# Designing a minibinder for a polymerase beta nucleotidyltransferase domain-containing protein

The target is a polymerase beta nucleotidyltransferase domain-containing protein from Euryarchaeota.

Target sequence: MDYRGVAAEFKEEILRDLGSEIEAIILYGSVARGEENRESDIDIFVLVKNKRGEIYDRISRIRTRTDLKHSTLISLFVVDEKEFKEYMKLGSPFLTKVLREGVLLYGNEEFRKICKSIA

Starting binder sequence: MRRLRGALSPEERRRLNREVEEILRSDSPSVREKARSVGEKVREAFVGRLRGGRFVEEVERLFEDGPQAAVLYPLVRFAVRLLRRLRRQ

Co-folded model of the target and the binder:
């Protein structure tokens, strides 16, 4: 299974377990650009509604299962709406690159509203 | 060269021990025991005493008992790099 396929499986499992908490899942980095090699991480950005309770640990549990199953290295970056808006307001070069170069695996209506408001 | 494929190099042993030690700074005895157990399973897999499928199964079981997956992930990352080498054999 290629790295994009692994990213798609990871996205589906996150949505199955946590769908109401997820606003966006974006594949970025070398895999998104088609420049990966065997040693590449699979870089995944996840926008959640709120970083509360055990949300990060639940996502990381799915990452562990996926990585062990496929011998992959998923690199997670998880932020909530408040952090995302703040980082974009400050002009985060990293998040700008994620949004420009990334492959949107999932996005809900709230994510689309947020992206339009940042313009 | 191939005889050493399943053995940890001294550098790899030091890195594994560092990851375990960072987790051992946790006050949770349960997390410390899980970290030690993962380290032992990694070592067993390297010497061929624990097969890949059993390794995955046993490591996943250690994560079922609570919200420590994020804390233990550095050991999973190390284990995945090991699995990549073992599967090339």
């Amino acid at each position: 299974m290629d790295y994009r396929g692994v990213a798609a499986e990871f996205k589906e499992e996150i949505l199955r377990d946590l769908g109401s908490e997820i606003e966006a899942i974006i594949l970025y980095g070398s895999v998104a650009r088609g420049e990966e090699n065997r040693e590449s991480d699979i870089d995944i950005f996840v926008l959640v509604k709120n970083k509360r309770g055990e949300i990060y640990d639940r996502i990381s549990r799915i990452r562990t299962r996926t990585d062990l199953k496929h011998s992959t290295l998923i690199s997670l970056f998880v932020v909530d709406e408040k952090e995302f808006k703040e980082y974009m307001k400050l002009g985060s070069p990293f998040l700008t690159k994620v949004l420009r170069e990334g492959v949107l695996l999932y996005g809900n209506e709230e994510f689309r509203k947020i992206c339009k408001s940042i313009a | 060269m191939r005889r050493l494929r399943g053995a940890l190099s001294p550098e790899e042993r030091r890195r594994l021990n560092r990851e375990v030690e960072e987790i051992l700074r946790s006050d949770s005895p349960s997390v410390r025991e899980k970290a030690r157990s993962v380290g032992e399973k990694v070592r067993e897999a390297f010497v061929g005493r624990l097969r890949g499928g059993r390794f995955v199964e046993e490591v996943e079981r250690l994560f079922e008992d609570g919200p420590q997956a994020a804390v233990l992930y550095p050991l999973v990352r190390f284990a995945v790099r090991l699995l990549r080498r073992l599967r090339r054999q």

Every structure and every effect on binding described here is a computer's prediction, not a measurement.

## 1. Binder positions 68 and 70

If we put leucine in place of both Gln68 and Ala70, does the binder hold on any differently? Yes, it is predicted to lose much of its hold.

Gln68, in a loop, and Ala70, in helix 4, both make backbone hydrogen bonds to the target's Asp57, and Ala70 rests against target Tyr56. The mutant has no reliable bound arrangement. Leucine may be too bulky where alanine fits, but we cannot separate the two replacements.

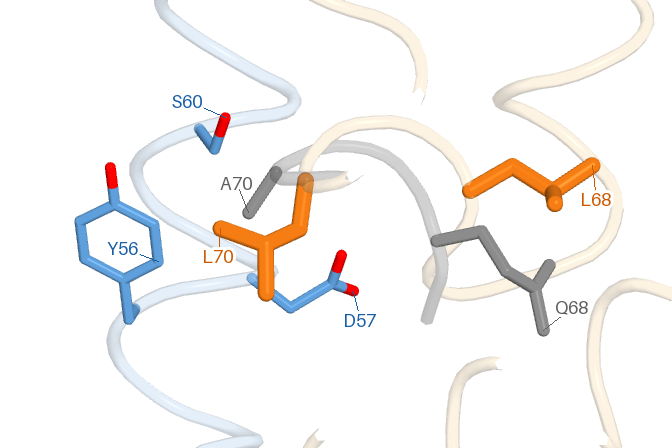
Leucine in place of binder Gln68 and Ala70, with old side chains gray, new ones orange, and target Tyr56, Asp57 and Ser60 blue. Dashes in these pictures mark polar contacts in a single prediction; the text counts only contacts that most of the models share.

## 2. Binder position 60

Would you class valine in place of Glu60 as affinity-enhancing, affinity-reducing or neutral? Neutral, by prediction, so the starting sequence remains our working design.

Glu60, in helix 3, lies against the target's Arg65, whereas valine meets target Leu68, a natural partner for a nonpolar side chain. Elsewhere, binder Phe63 loses its backbone hydrogen bond to target Arg61, and binder Arg81 leaves target Leu73. Gains and losses may cancel.

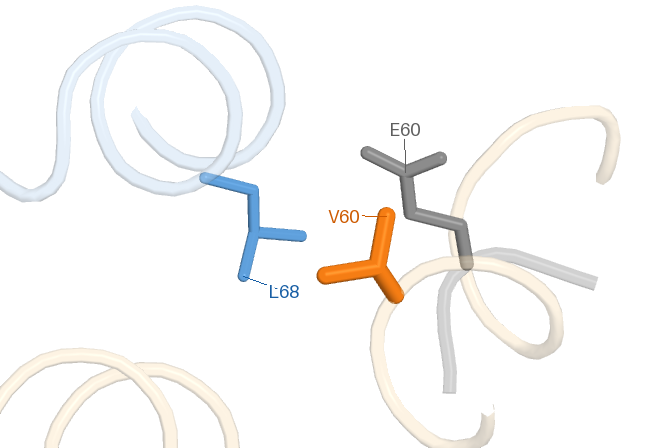
Valine in place of binder Glu60 beside target Leu68, with the old binder laid onto the new pose.

## 3. Binder positions 55 and 63

Would binding be better or worse with tyrosine in place of Phe55 and glutamine in place of Phe63? Far worse, the prediction says.

Both sit in helix 3. Phe55 only grazes the target's Leu68, while Phe63 presses on target Thr64 and makes a backbone hydrogen bond to target Arg61. With both made more polar, the binder cannot be placed with confidence. Phe63 has more contact to lose, but this mutant alone cannot assign blame.

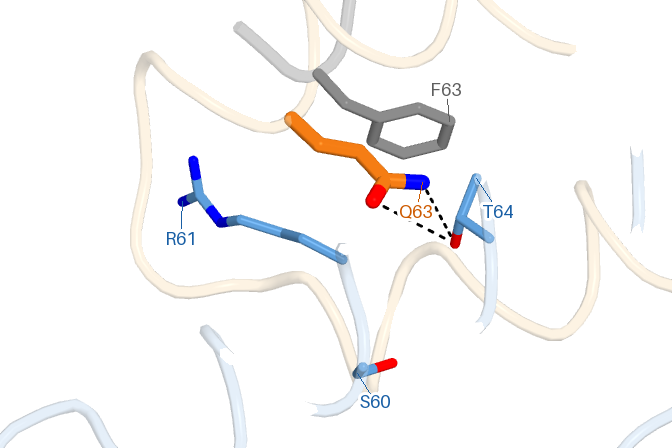
Glutamine in place of binder Phe63, with target Ser60, Arg61 and Thr64.

## 4. Binder position 60

With arginine in place of Glu60, does the binder's grip change? Not really; the predicted hold is about the same, and we keep glutamate.

Glutamate's contact with the target's Arg65 gives way to a glancing touch on target Leu68. Binder Phe63 and Gly66 lose their backbone hydrogen bonds to target Arg61, and binder Arg77 loses its salt bridge to target Asp41. Since reversing the charge is tolerated, a negative charge here seems dispensable.

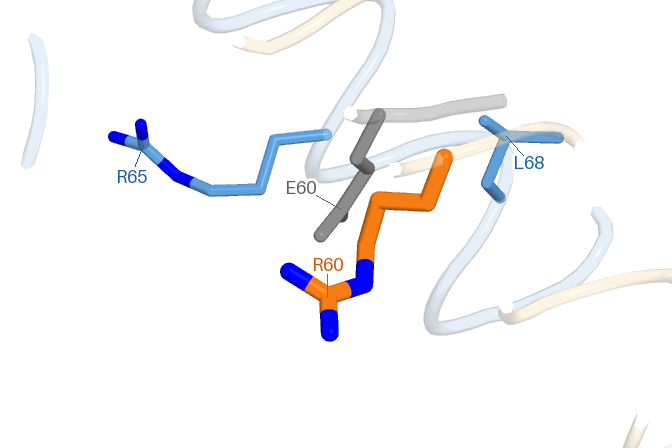
Arginine in place of binder Glu60, with target Arg65 and Leu68.

## 5. Binder position 81

Is phenylalanine in place of Arg81 affinity-enhancing, affinity-reducing or neutral? Strongly affinity-reducing, as computed.

Arg81, in helix 4, leans on the target's Leu73. An aromatic ring might seem a good partner for leucine, yet no dependable complex emerges. Arginine's flexibility or charge may matter. The contact itself explains little, because mutant 2 loses it at no apparent cost.

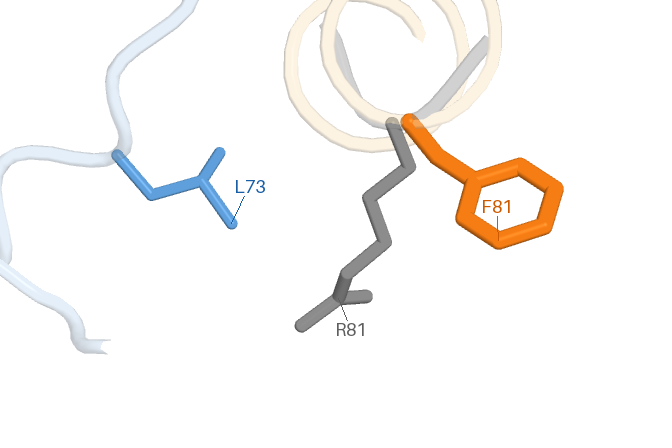
Phenylalanine in place of binder Arg81, beside target Leu73.

## 6. Binder position 69

Does the binder do better or worse with isoleucine in place of Ala69? Neither; binding is expected to be similar, and alanine stays.

At the start of helix 4, Ala69 makes a backbone hydrogen bond to the target's Asp57 and nestles against its Ser60 and Arg61. Isoleucine keeps the bond and lies against Asp57 and Arg61, while binder Arg77 loses its salt bridge to target Asp41. There appears to be room for a larger nonpolar group, but no net reward.

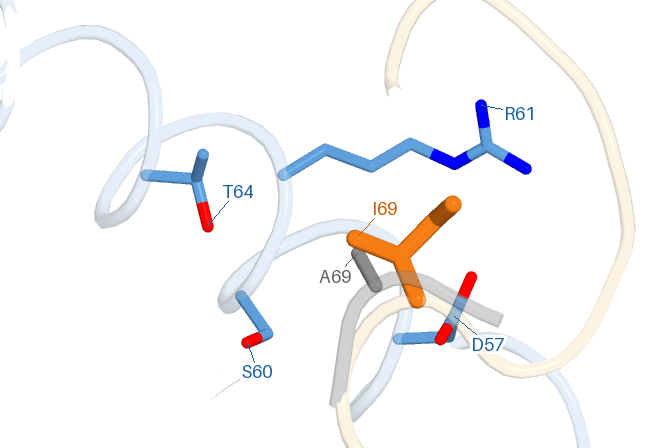
Isoleucine in place of binder Ala69, with target Asp57, Ser60, Arg61 and Thr64.

## 7. Binder position 81

Suppose we put proline in place of Arg81: does the hold change? Yes, the predicted hold weakens sharply.

Where arginine touched the target's Leu73, we now have no trustworthy complex to inspect. Proline lacks the backbone amide hydrogen that a helix relies on, so it may distort helix 4, which carries much of the interface.

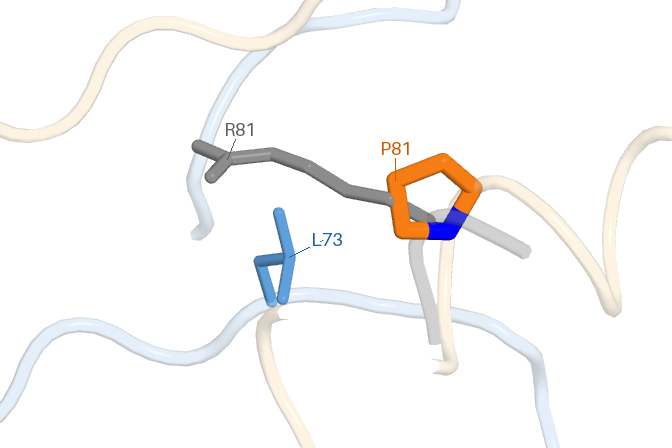
Proline in place of binder Arg81, beside target Leu73.

## 8. Binder positions 63 and 87

How would you classify asparagine in place of Phe63 together with tryptophan in place of Arg87? Affinity-reducing, by prediction.

The pair removes the ring that covers the target's Thr64 and the helix 4 arginine that hydrogen-bonds to target Ser71. The mutant's position on the target is uncertain, and either replacement, or both, could be responsible.

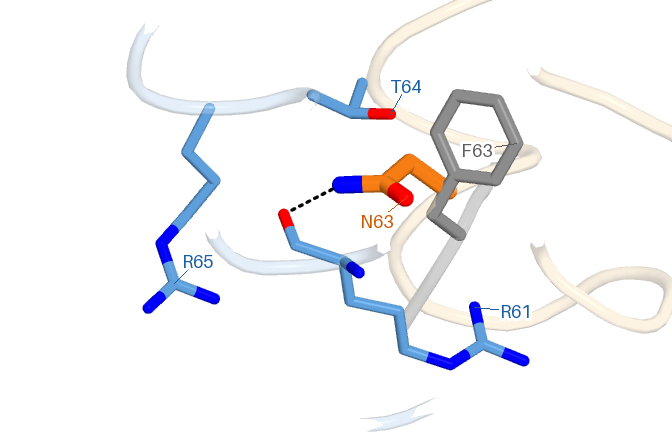
Asparagine in place of binder Phe63, with target Arg61, Thr64 and Arg65.

## 9. Binder position 45

Would the binder bind better or worse with leucine in place of Ala45? Better, as modelled, and this mutant becomes the working design.

Position 45, in helix 2, makes no lasting contact with the target before or after. Elsewhere, binder Arg88 comes near the like-charged target Arg38, and binder Phe63 loses its backbone hydrogen bond to target Arg61. These changes do not explain the gain. Perhaps leucine improves the binder's own packing.

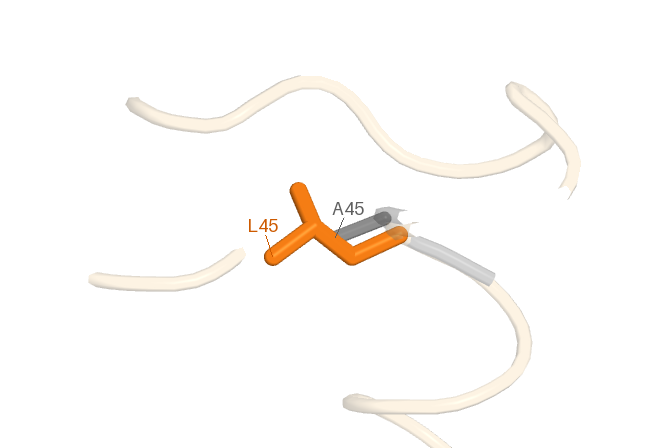
Leucine in place of binder Ala45, with no target residue near enough to draw.

## 10. Binder positions 60 and 87

With valine in place of Glu60 and alanine in place of Arg87, does the binder hold on any differently? Yes, it is predicted to hold on better, and we carry both forward.

In the working design, Glu60 only brushes the target's Arg65 and Leu68; valine settles against both, plausibly suiting their hydrocarbon portions. Arg87 skims target His70 and Ser71, whereas alanine makes no persistent contact. Binder Arg84 also loses a salt bridge to target Glu39. Valine alone is neutral in the starting design and Ala87 is untested alone, so the credit belongs to the pair.

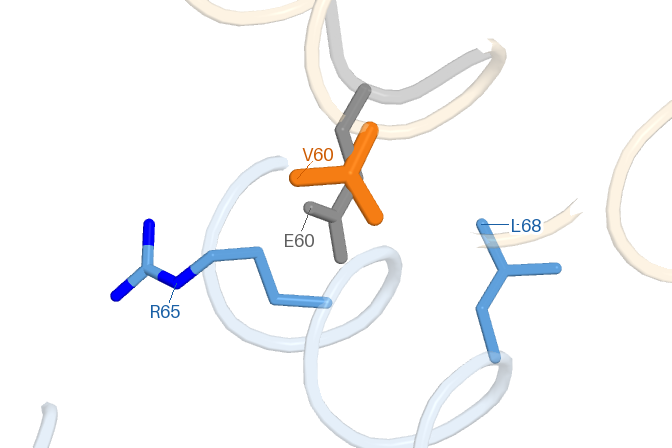
Valine in place of binder Glu60, with target Arg65 and Leu68.

## 11. Binder position 63

Does glutamine in place of Phe63, on its own, enhance affinity, reduce it or leave it unchanged? It greatly reduces the computed affinity.

Phenylalanine lies against the target's Thr64. Glutamine still touches that residue, hydrogen-bonds to it and adds a backbone hydrogen bond to target Arg61, while binder Val60 loses contact with target Arg65. The added bonds apparently cannot substitute for a broad nonpolar ring, perhaps because a polar group must give up water to make them. That reading also fits mutants 3 and 8.

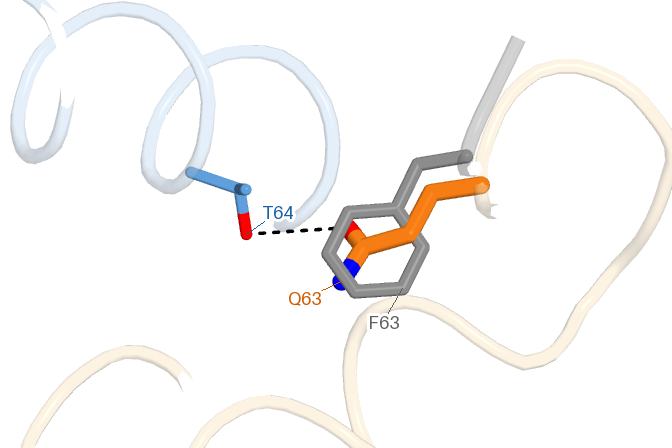
Glutamine in place of binder Phe63, beside target Thr64.

## 12. Binder position 69

Is binding better or worse with asparagine in place of Ala69? Much worse, according to the prediction.

Alanine fits against the target's Ser60 and Arg61 and makes a backbone hydrogen bond to its Asp57. With asparagine, no convincing bound structure appears. Since the similarly sized isoleucine is tolerated in the starting design, polarity or asparagine's weaker tendency to form a helix is a likelier cause than bulk.

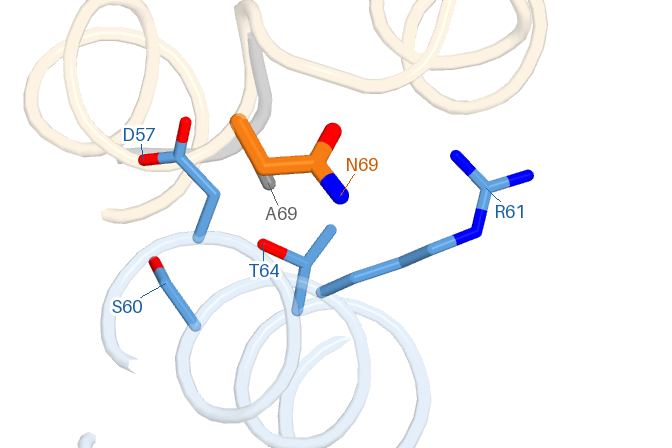
Asparagine in place of binder Ala69, with target Asp57, Ser60, Arg61 and Thr64.

## 13. Binder position 56

If we try methionine in place of Val56, does the grip change? Yes, the modelled grip weakens.

Val56, in helix 3, sits against the target's Leu68. Methionine keeps that contact and also reaches target Lys69, so lost contact is not the explanation. Holding a long, flexible side chain still may cost more than the extra reach returns.

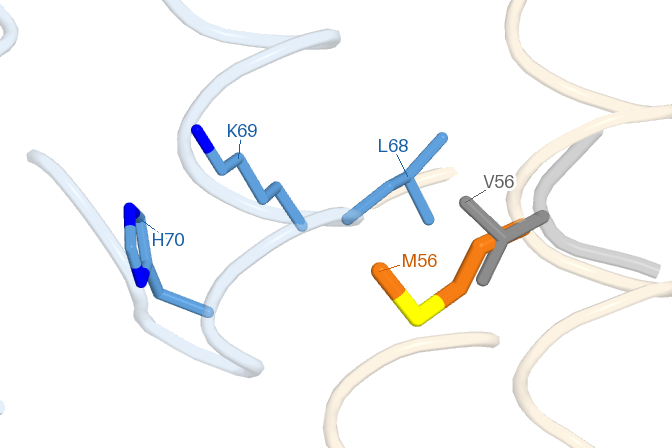
Methionine in place of binder Val56, with target Leu68, Lys69 and His70.

## 14. Binder position 73

Would you call alanine in place of Tyr73 affinity-enhancing, affinity-reducing or neutral? It is predicted to reduce affinity severely.

From helix 4, Tyr73 lies against the target's Arg63 and Asp67 and hydrogen-bonds to Asp67. Alanine offers neither ring nor hydroxyl, and the mutant has no well-defined placement. Both features may contribute, but removing them together cannot tell us which matters more.

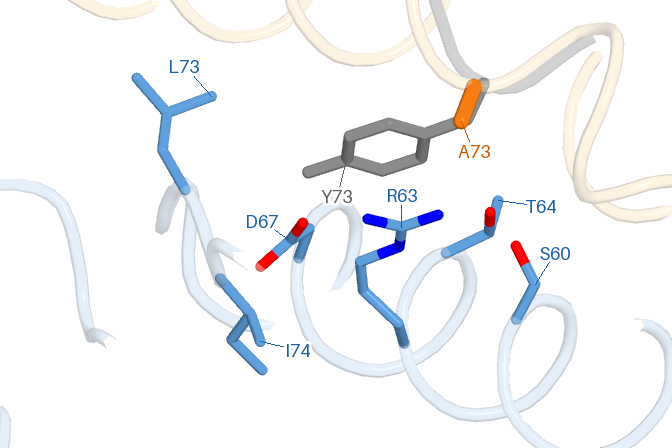
Alanine in place of binder Tyr73, with target Ser60, Arg63, Thr64, Asp67, Leu73 and Ile74.

## 15. Binder position 66

With valine in place of Gly66, would the binder bind better or worse? Better, by prediction, so valine joins the working design.

This loop position makes a backbone hydrogen bond to the target's Arg61 with either residue. Meanwhile, binder Gln68 loses its backbone hydrogen bond to target Asp57, and binder Ala69 loses contact with target Ser60. The contacts do not account for the gain. Valine is less flexible than glycine and may steady the loop between helices 3 and 4.

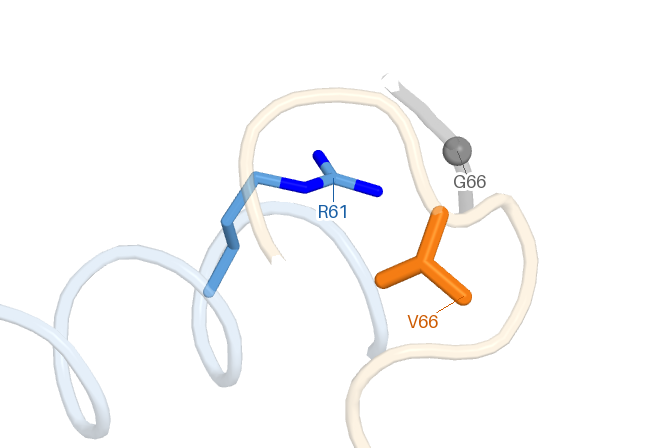
Valine in place of binder Gly66, beside target Arg61.

## 16. Binder position 68

Does serine in place of Gln68 change how the binder holds on? Yes, it is predicted to hold far less well, so glutamine stays.

Both residues make only faint contact with the target's Asp57, and binder Tyr73 even gains a hydrogen bond to the backbone of target Ile74. The interface offers no clear explanation. Glutamine may help shape the loop, an idea also compatible with mutant 1.

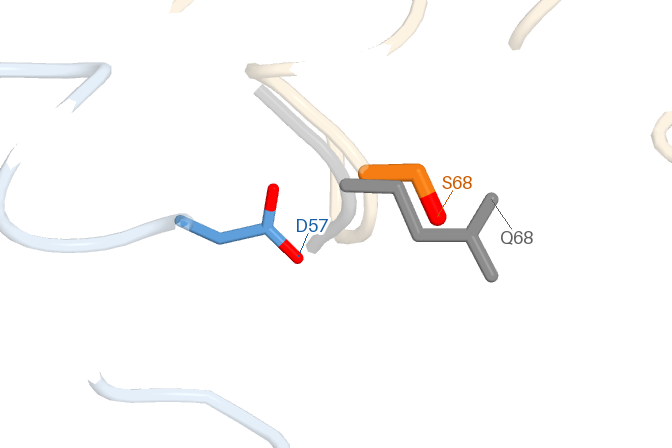
Serine in place of binder Gln68, beside target Asp57.

## What does this target want from a binder?

The best design carries leucine in place of Ala45, valine in place of both Glu60 and Gly66, and alanine in place of Arg87. It is predicted to bind far better than the starting design, and its interface is modelled with confidence.

Final binder sequence: MRRLRGALSPEERRRLNREVEEILRSDSPSVREKARSVGEKVRELFVGRLRGGRFVEEVVRLFEDVPQAAVLYPLVRFAVRLLRRLARQ

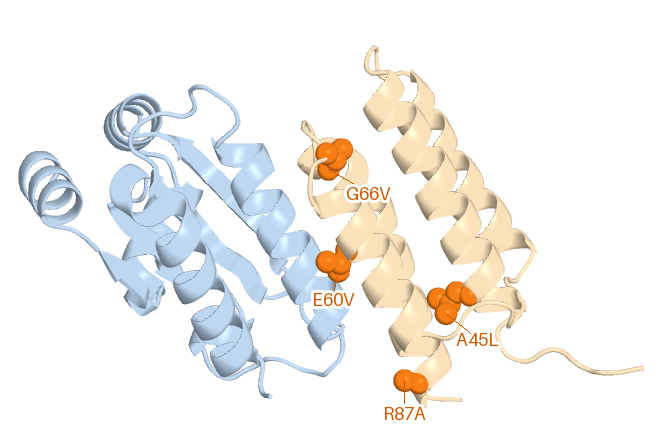
The whole final complex, with the target pale blue, the binder pale orange and the side chains that differ from the start as orange spheres.

The predictions favor a largely nonpolar face against the target's helix. Binder Val56, Val59, Val60 and Val76 gather around target Leu68, Phe63 covers target Thr64, and Val80 meets target Asp67 and the loop from Ser71 to Leu73. Aromatic residues look especially valuable: phenylalanine at binder position 63, and tyrosine at 73, where it both packs and hydrogen-bonds to target Asp67.

At one end of this face, binder Phe63 and Val66 make backbone hydrogen bonds to target Arg61, as binder Ala69 and Ala70 do to target Asp57. At the other, binder Arg77, Arg81 and Arg84 lie against target Leu73. Arg84 also hydrogen-bonds to target Tyr3 and the backbone of target Ser71, and binder Arg88 forms a salt bridge with target Glu39. Of these arginines, only Arg81 is tested by replacement.

Within the binder, the predictions favor keeping Leu45, Val66 and Gln68, although contacts do not explain their value, and keeping Val60 and Ala87 as a pair. They disfavor polar amides at positions 63 and 69, methionine at 56, alanine at 73, serine at 68, leucines together at 68 and 70, and phenylalanine or proline at 81.